The surface this nanobody covers is a helix and a neighbouring strand, with exposed hydrophobic side chains bordered by charged ones. It belongs to ClpS, the ATP-dependent Clp protease adaptor, from a Flavobacteriales bacterium. All structures and binding effects here come from computational prediction, not from lab measurements.

Target sequence: MFVSDIKQNTKVKTKTKSTQDISARIILFNDEWHTFEEVIDQIILATGYRTAKAQAKTWEVHTKGKSTIYSGDLHKCLNISCILEKIGLSTEVQY

Starting nanobody: DVQLQASGGGSVQAGGSLRLSCVASQNIFSNALAGWYRQVPGSQRERVALIFEDFIAYAGSVEGRFTISRDNAKNSIYLQMNNLKPEDSAVYYCRAQGRGSYWGQGTQVTVSS

Computed backbone of the complex, before any changes:
């Protein structure tokens, strides 16, 4: 499903304003274009997770077709989504 | 029962510009996670741009070329697409996500080389 290739990094551009009590979740979907290493590295960049947790999330995407990467504050979900989609990964923010 | 109407698509030469509009039947965009998506036949929809309050994000492939905006008084969001490339050719859909999830019917963008 994922392939080995060169990883890329992008920055999040945000201007945060909103209610602090909006709960959300960010879901990452499987694709055929990214290597496991690219996905793991991008999850770490977006979330700050340790490698083992990012690996577990990446494996879940591979085996189940999707994974909830983070649940919590809506603005954090949006920032994670932005970072993940900078390299063309597919995400959905639900709230 | 919210309806979204997308328009502004058409044919343009590479390097050209188009502006897409999406009008909602109700005031939904002021409190919605809104965005533009595109789809080429046989592929999954790709998120192009997203807006929520002051937060704006773009797919890497369009950053610097496309600009999303919102006009709450007109119940509308827009996508200004500059420096268009053939790979931008797709059906473009607007979406609003809030108390429900609503999609427009799409508007075709065709970019010739």
């Amino acid at each position: 499903m994922f392939v080995s290739d060169i990883k890329q990094n992008t920055k999040v551009k945000t201007k945060t304003k909103s209610t602090q009590d909006i709960s959300a979740r960010i879901i990452l979907f499987n694709d055929e274009w990214h290597t496991f290493e690219e996905v793991i590295d991008q999850i770490i960049l977006a979330t700050g997770y340790r490698t083992a947790k990012a690996q577990a999330k990446t494996w879940e995407v591979h085996t189940k077709g999707k994974s909830t990467i983070y649940s919590g504050d809506l603005h954090k979900c949006l920032n994670i989504s932005c970072i993940l989609e900078k390299i063309g990964l597919s995400t959905e923010v639900q709230y | 029962d919210v309806q979204l109407q997308a328009s502004g698509g058409g044919s343009v030469q590479a390097g050209g510009s188009l502006r897409l509009s999406c009008v909602a039947s109700q005031n939904i965009f002021s409190n919605a996670l809104a965005g533009w998506y595109r789809q080429v036949p046989g592929s999954q929809r790709e998120r192009v741009a997203l807006i929520f309050e002051d937060f704006i994000a773009y797919a890497g492939s369009v950053e610097g070329r496309f600009t999303i905006s919102r006009d709450n008084a007109k119940n509308s969001i827009y996508l200004q697409m500059n420096n268009l490339k053939p790979e931008d050719s797709a059906v473009y859909y607007c979406r609003a996500q809030g108390r429900g999830s609503y999609w427009g019917q799409g508007t075709q963008v065709t970019v010739s080389s």

Numbering is sequential along each chain and follows no antibody scheme. The starting design is the first baseline, and each round mutates the best design so far.

Round 1 combines A32E in CDR1 with A57V in CDR2. Binder Ala32 grazes target Tyr95, while Ala57 rests on target Cys82. Binding-wise, the variant is predicted to be impaired. It has no reliable pose, and either the new charge or the added bulk could be responsible.

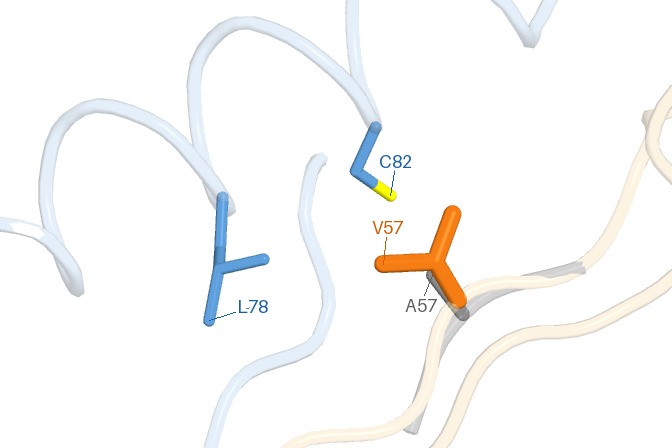
A57V overlaid on the baseline pose near target Leu78 and Cys82, with the old side chain gray, the new one orange and target residues blue. These views use one predicted model apiece and draw its polar contacts as dashes; the text follows the consensus of the predictions, so the two can differ.

Round 2 makes R95E in CDR3, where binder Arg95 forms a salt bridge with target Glu92. Once it is made, the binder is expected to grip more loosely than the baseline. No convincing complex emerges, plausibly because an attractive pair becomes two repelling carboxylates.

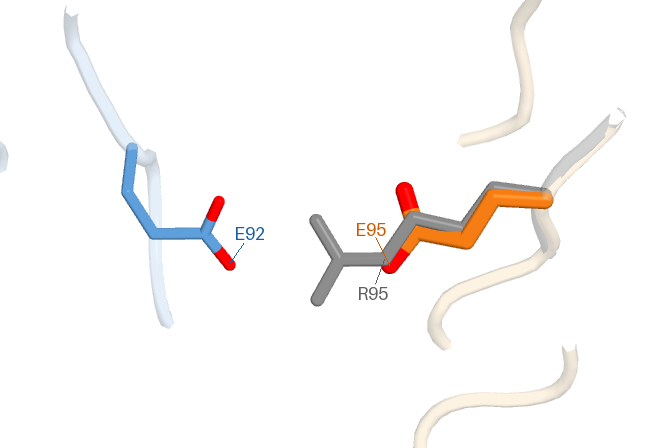
R95E overlaid on the baseline pose beside target Glu92.

Round 3 tries F52H in CDR2, replacing a ring that lies against target Leu74, His75 and Leu78. Compared with the baseline, this binder shows a predicted loss of affinity. Its placement is uncertain, but the smaller, more polar histidine is probably a poorer partner for leucines.

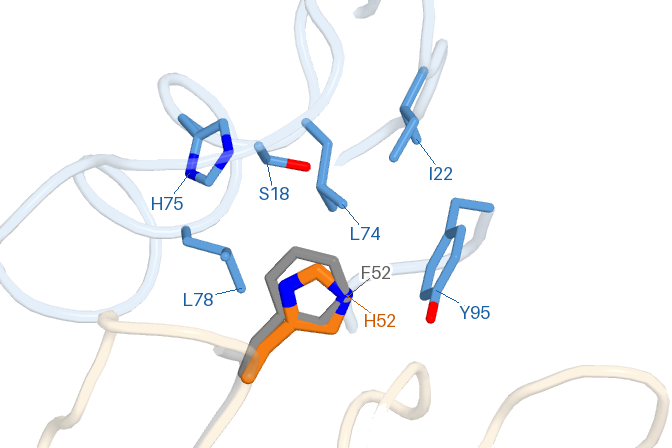
F52H overlaid on the baseline pose near target Leu74, His75 and Leu78.

Round 4 pairs F52L, at that same site, with F55D, which removes a CDR2 ring touching target Thr14, Leu78 and Asn79. The variant's computed affinity stays roughly level with the baseline, so neither mutation is kept. The binder docks differently, with Leu52 against target Leu78, Asn79 and Cys82, and Asp55 just reaching target Cys82. The tie may reflect this alternative fit more than any tolerance in the original one.

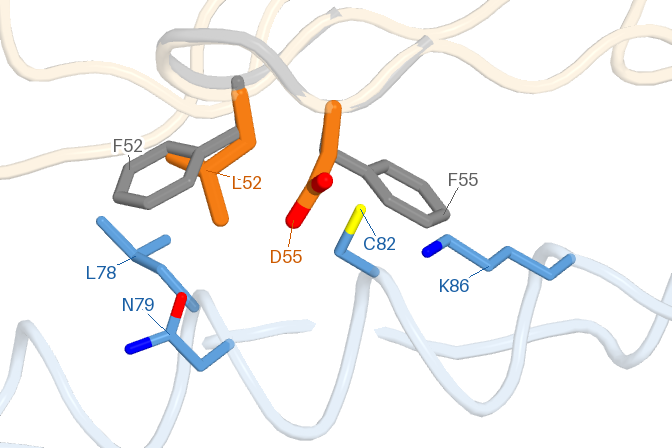
F52L and F55D near target Leu78, Asn79 and Cys82, with the old binder overlaid on the new pose.

Round 5 makes D54E in CDR2, where the aspartate brushes target Lys15 and Lys17. After this mutation, predicted affinity is lower. There is no dependable pose, and such faint contacts don't explain the cost of a longer side chain with the same charge.

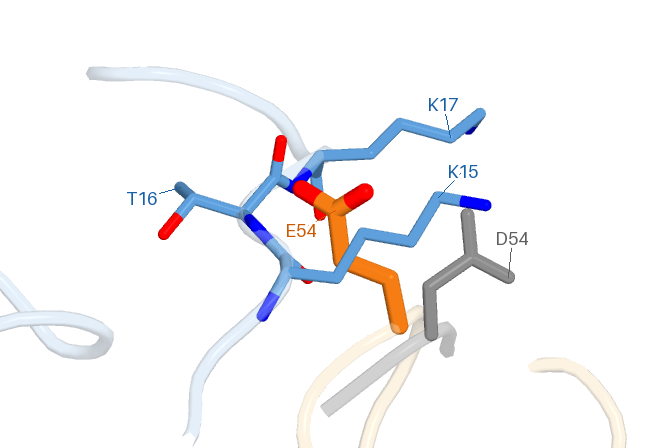
D54E overlaid on the baseline pose near target Lys15, Thr16 and Lys17.

Round 6 tests Q97R in CDR3. Binder Gln97 hydrogen-bonds to the backbone of target Val93 and also has a backbone hydrogen bond with target Tyr95. Under Q97R, modelled affinity moves downward. The pose is unresolved, though the longer arginine may be unable to reproduce glutamine's bonding along the strand.

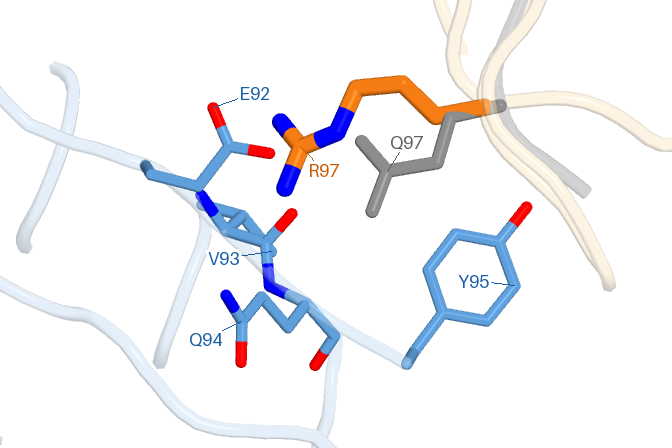
Q97R overlaid on the baseline pose along target Glu92 to Tyr95.

Round 7 introduces L50R in CDR2, where the leucine lightly touches target Leu78. In binding terms, the variant is modelled as impaired. It cannot be placed with confidence, and a long, charged side chain may sit badly beside that hydrophobic residue.

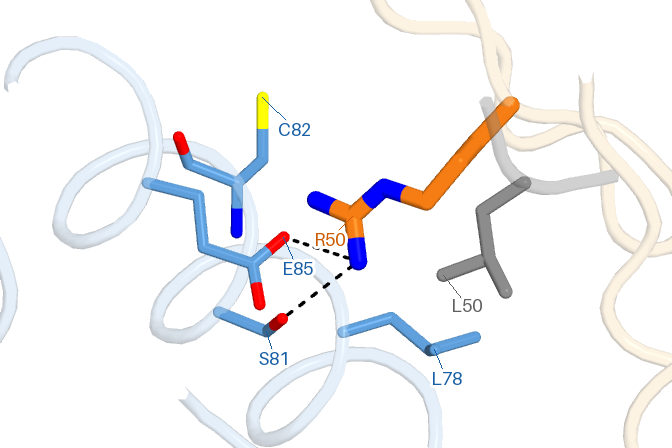
L50R with target Leu78, Ser81, Cys82 and Glu85.

Round 8 combines E53G with Q97R. Binder Glu53, in CDR2, skims target Lys17, Ser18 and His75, while Gln97 bonds to target Val93 and Tyr95. With both made, the predicted grip is looser than the baseline's. No reliable pose appears, and since Q97R is unfavorable alone, the glycine's effect stays unknown.

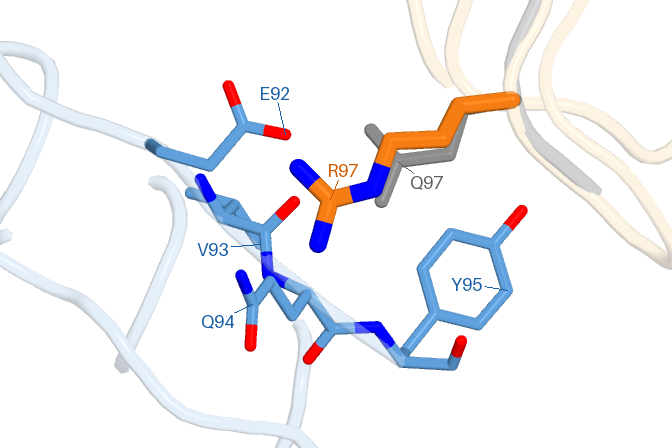
Q97R from the double mutant, overlaid on the baseline pose along target Glu92 to Tyr95.

Round 9 combines A32I with G100E. Binder Ala32 grazes target Tyr95, and Gly100 in CDR3 has no lasting target contact. Compared with the baseline, this binder shows a predicted gain in affinity, and both mutations carry forward. Ile32 still only grazes target Tyr95 and Glu100 finds no steady partner, so the contacts neither explain the gain nor assign it to one mutation.

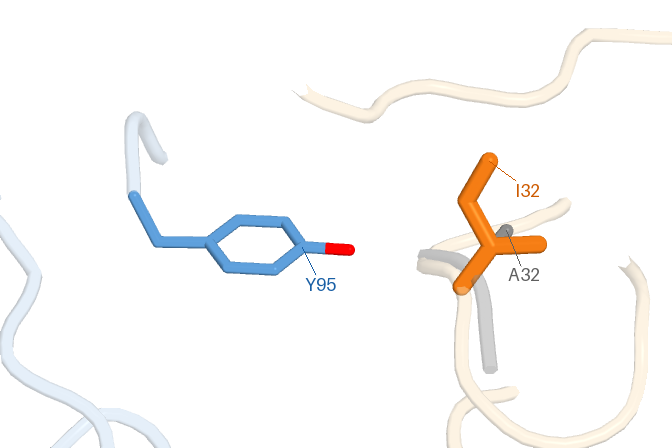
A32I beside target Tyr95.

Round 10 makes F52K, replacing the ring that now sits on target Leu74 and Leu78. The variant's computed affinity sinks far below the baseline. No trustworthy pose remains, and the likely problem is the cost of burying a charge against leucines.

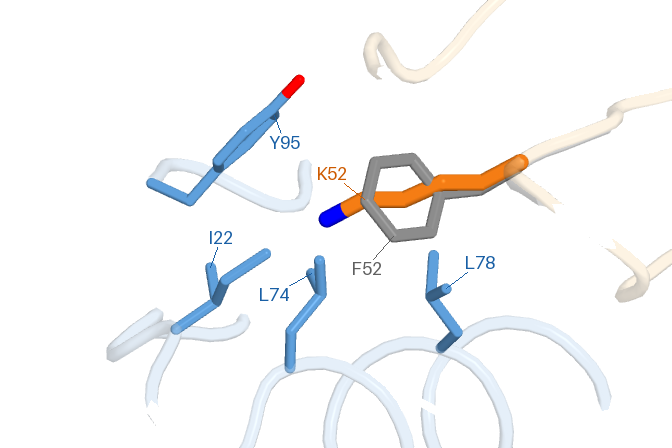
F52K overlaid on the baseline pose near target Ile22, Leu74, Leu78 and Tyr95.

Round 11 makes F52Y, again replacing the ring on target Leu74 and Leu78. After F52Y, predicted affinity is higher, and this becomes the baseline. Tyr52 keeps both leucine contacts, and binder Gly60 gains a backbone-to-backbone hydrogen bond with target Glu85. Tyrosine preserves the aromatic face and may subtly adjust how the binder sits, though its hydroxyl has no evident partner.

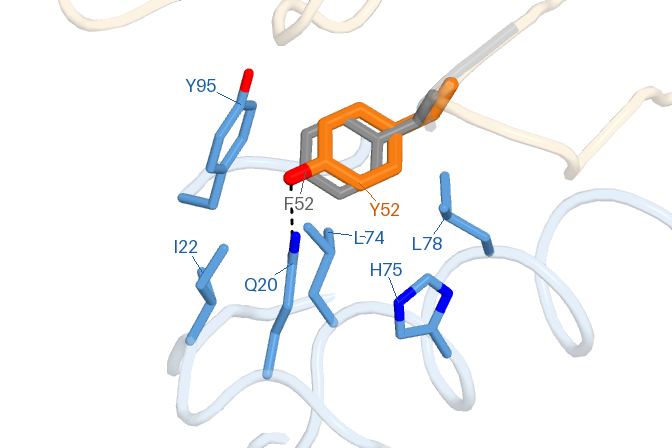
F52Y among target Ile22, Leu74, His75 and Leu78.

Round 12 tries Y52H, changing the tyrosine that covers target Leu74 and Leu78. Under Y52H, modelled affinity moves downward. His52 keeps target Leu74 and hydrogen-bonds to target His75, which binder Phe55 now also touches, but it gives up Leu78. Binder Leu33 loses target Val93, and the binder's Gly60 bond disappears. A new polar contact apparently doesn't repay the lost packing.

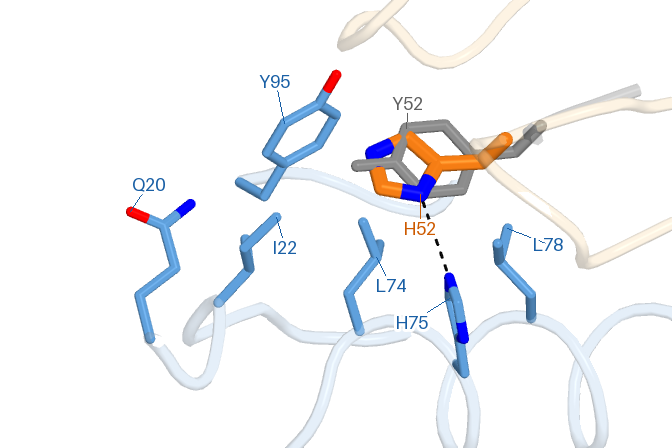
Y52H among target Ile22, Leu74, His75 and Leu78.

Round 13 makes L33I in CDR1. Binder Leu33 nestles against target Leu78, Val93 and Tyr95, with a backbone hydrogen bond to the last. Binding-wise, the variant is predicted to be greatly improved, and it becomes the baseline. Ile33 keeps the Val93 and Tyr95 interactions but leaves target Leu78, against which binder Leu50 now settles. The beta-branched side chain may steady the local backbone and let neighbouring hydrophobic groups fit together better, even though the binder's Gly60 bond to target Glu85 is lost.

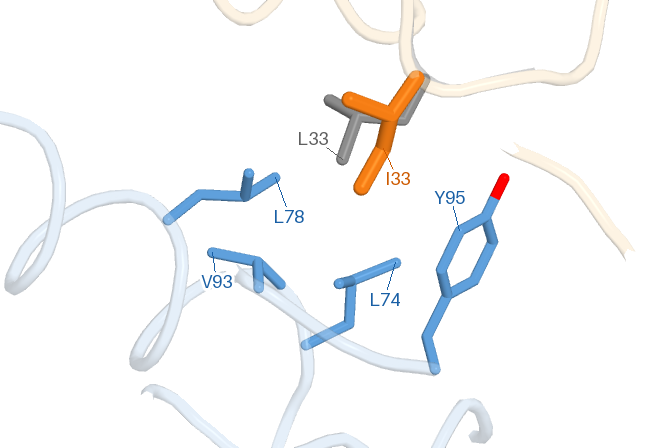
L33I with target Leu74, Leu78, Val93 and Tyr95.

Round 14 pairs L50Y with F55S. Binder Leu50 leans on target Leu78, and Phe55 covers target Leu78 and Asn79. Once both are made, the binder is expected to grip far more loosely than the baseline. No credible pose is found. Crowding at 50 and lost hydrophobic cover at 55 are both plausible, but this round cannot separate them.

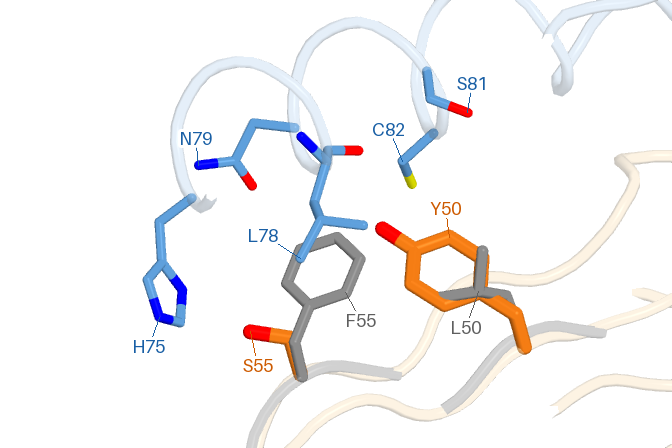
L50Y and F55S overlaid on the baseline pose near target Leu78, Asn79 and Cys82.

Round 15 tests L50P, changing only the leucine that leans on target Leu78. Relative to the baseline, this binder shows a large predicted loss of affinity. Pro50 contacts target Leu78 and Cys82, but the pose shifts. Binder Tyr52 trades target Leu78 for Thr19 and Ile22, Phe55 trades target Asn79 for His75, and binder Arg47 stops packing against target Glu85. Proline may distort the binder's strand, disturbing several contacts at once.

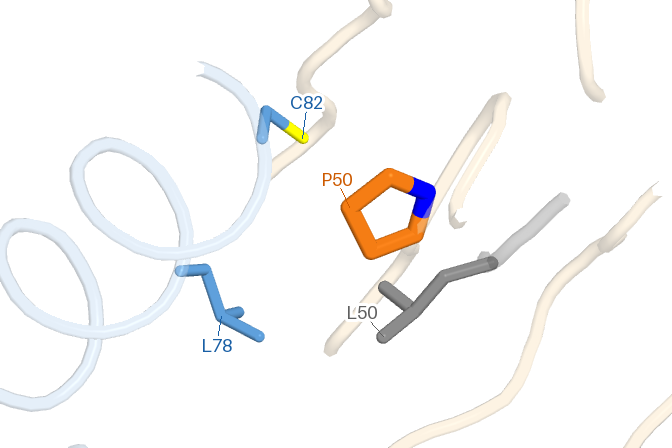
L50P with target Leu78 and Cys82.

Round 16 makes A59G in CDR2, where the alanine just reaches target Glu85. The variant's computed affinity stays about level, so the baseline keeps alanine. Glycine makes the same marginal contact, suggesting that the methyl group contributes little.

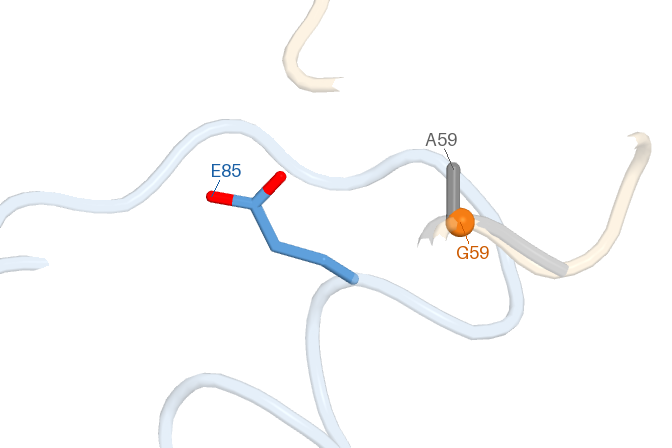
A59G beside target Glu85.

Round 17 tries Y52S, replacing the ring over target Leu74 and Leu78. After this mutation, predicted affinity is much lower. The binder has no well-defined placement, and serine is presumably too small and polar to cover the leucines.

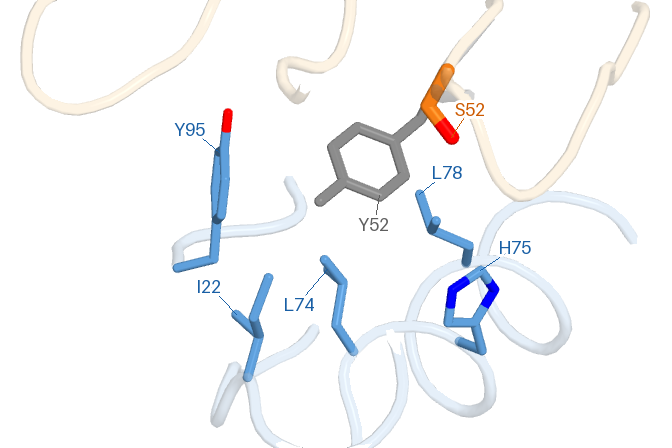
Y52S overlaid on the baseline pose near target Leu74, His75 and Leu78.

Round 18 makes A59Y, at the alanine that just reaches target Glu85. Under A59Y, modelled affinity moves sharply downward. Tyr59 lies against target Glu85, and binder Glu53 gains a hydrogen bond to target His75. However, the binder loses its Arg47 hydrogen bond to target Ser81, its Leu50 contact with target Leu78 and its Glu63 salt bridge with target Lys86. The bulky ring may act as a wedge.

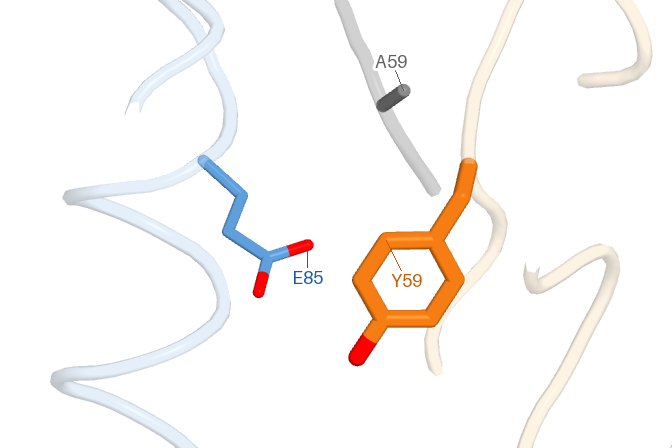
A59Y beside target Glu85.

The best design is the one from round 13, carrying A32I, L33I, F52Y and G100E. It is predicted to bind far better than the start, with a confidently modelled interface.

Final sequence: DVQLQASGGGSVQAGGSLRLSCVASQNIFSNIIAGWYRQVPGSQRERVALIYEDFIAYAGSVEGRFTISRDNAKNSIYLQMNNLKPEDSAVYYCRAQGRESYWGQGTQVTVSS

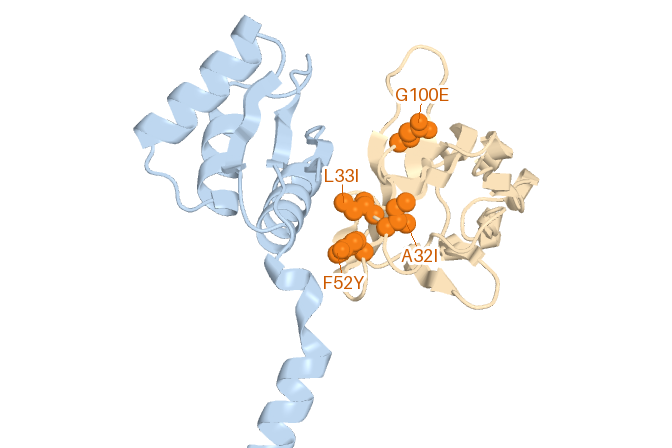
The whole final complex, with the target pale blue, the binder pale orange and side chains that differ from the start as orange spheres.

For this target, the predictions favor well-fitted hydrophobic cover of target Leu74, Leu78, Val93 and Tyr95. On the binder, that means isoleucine at 33, leucine at 50 and a large aromatic at 52, preferably tyrosine. Binder Phe55 and Ala57 extend the cover to target Asn79 and Cys82, though neither is tested alone. Binder Ile32 and Glu100 are likewise supported only as a pair.

Around that core, the favored design keeps its polar partners. Binder Arg95 pairs with target Glu92, and binder Gln97 hydrogen-bonds to target Glu92, Val93 and Tyr95. In the unmutated framework, Arg47 engages target Ser81 and Glu85, while Glu63 and the Gly60 backbone hold target Lys86. The predictions argue against histidine, lysine or serine at binder position 52, arginine or proline at 50, charge reversal at 95, arginine at 97, glutamate at 54 and a bulky ring at 59.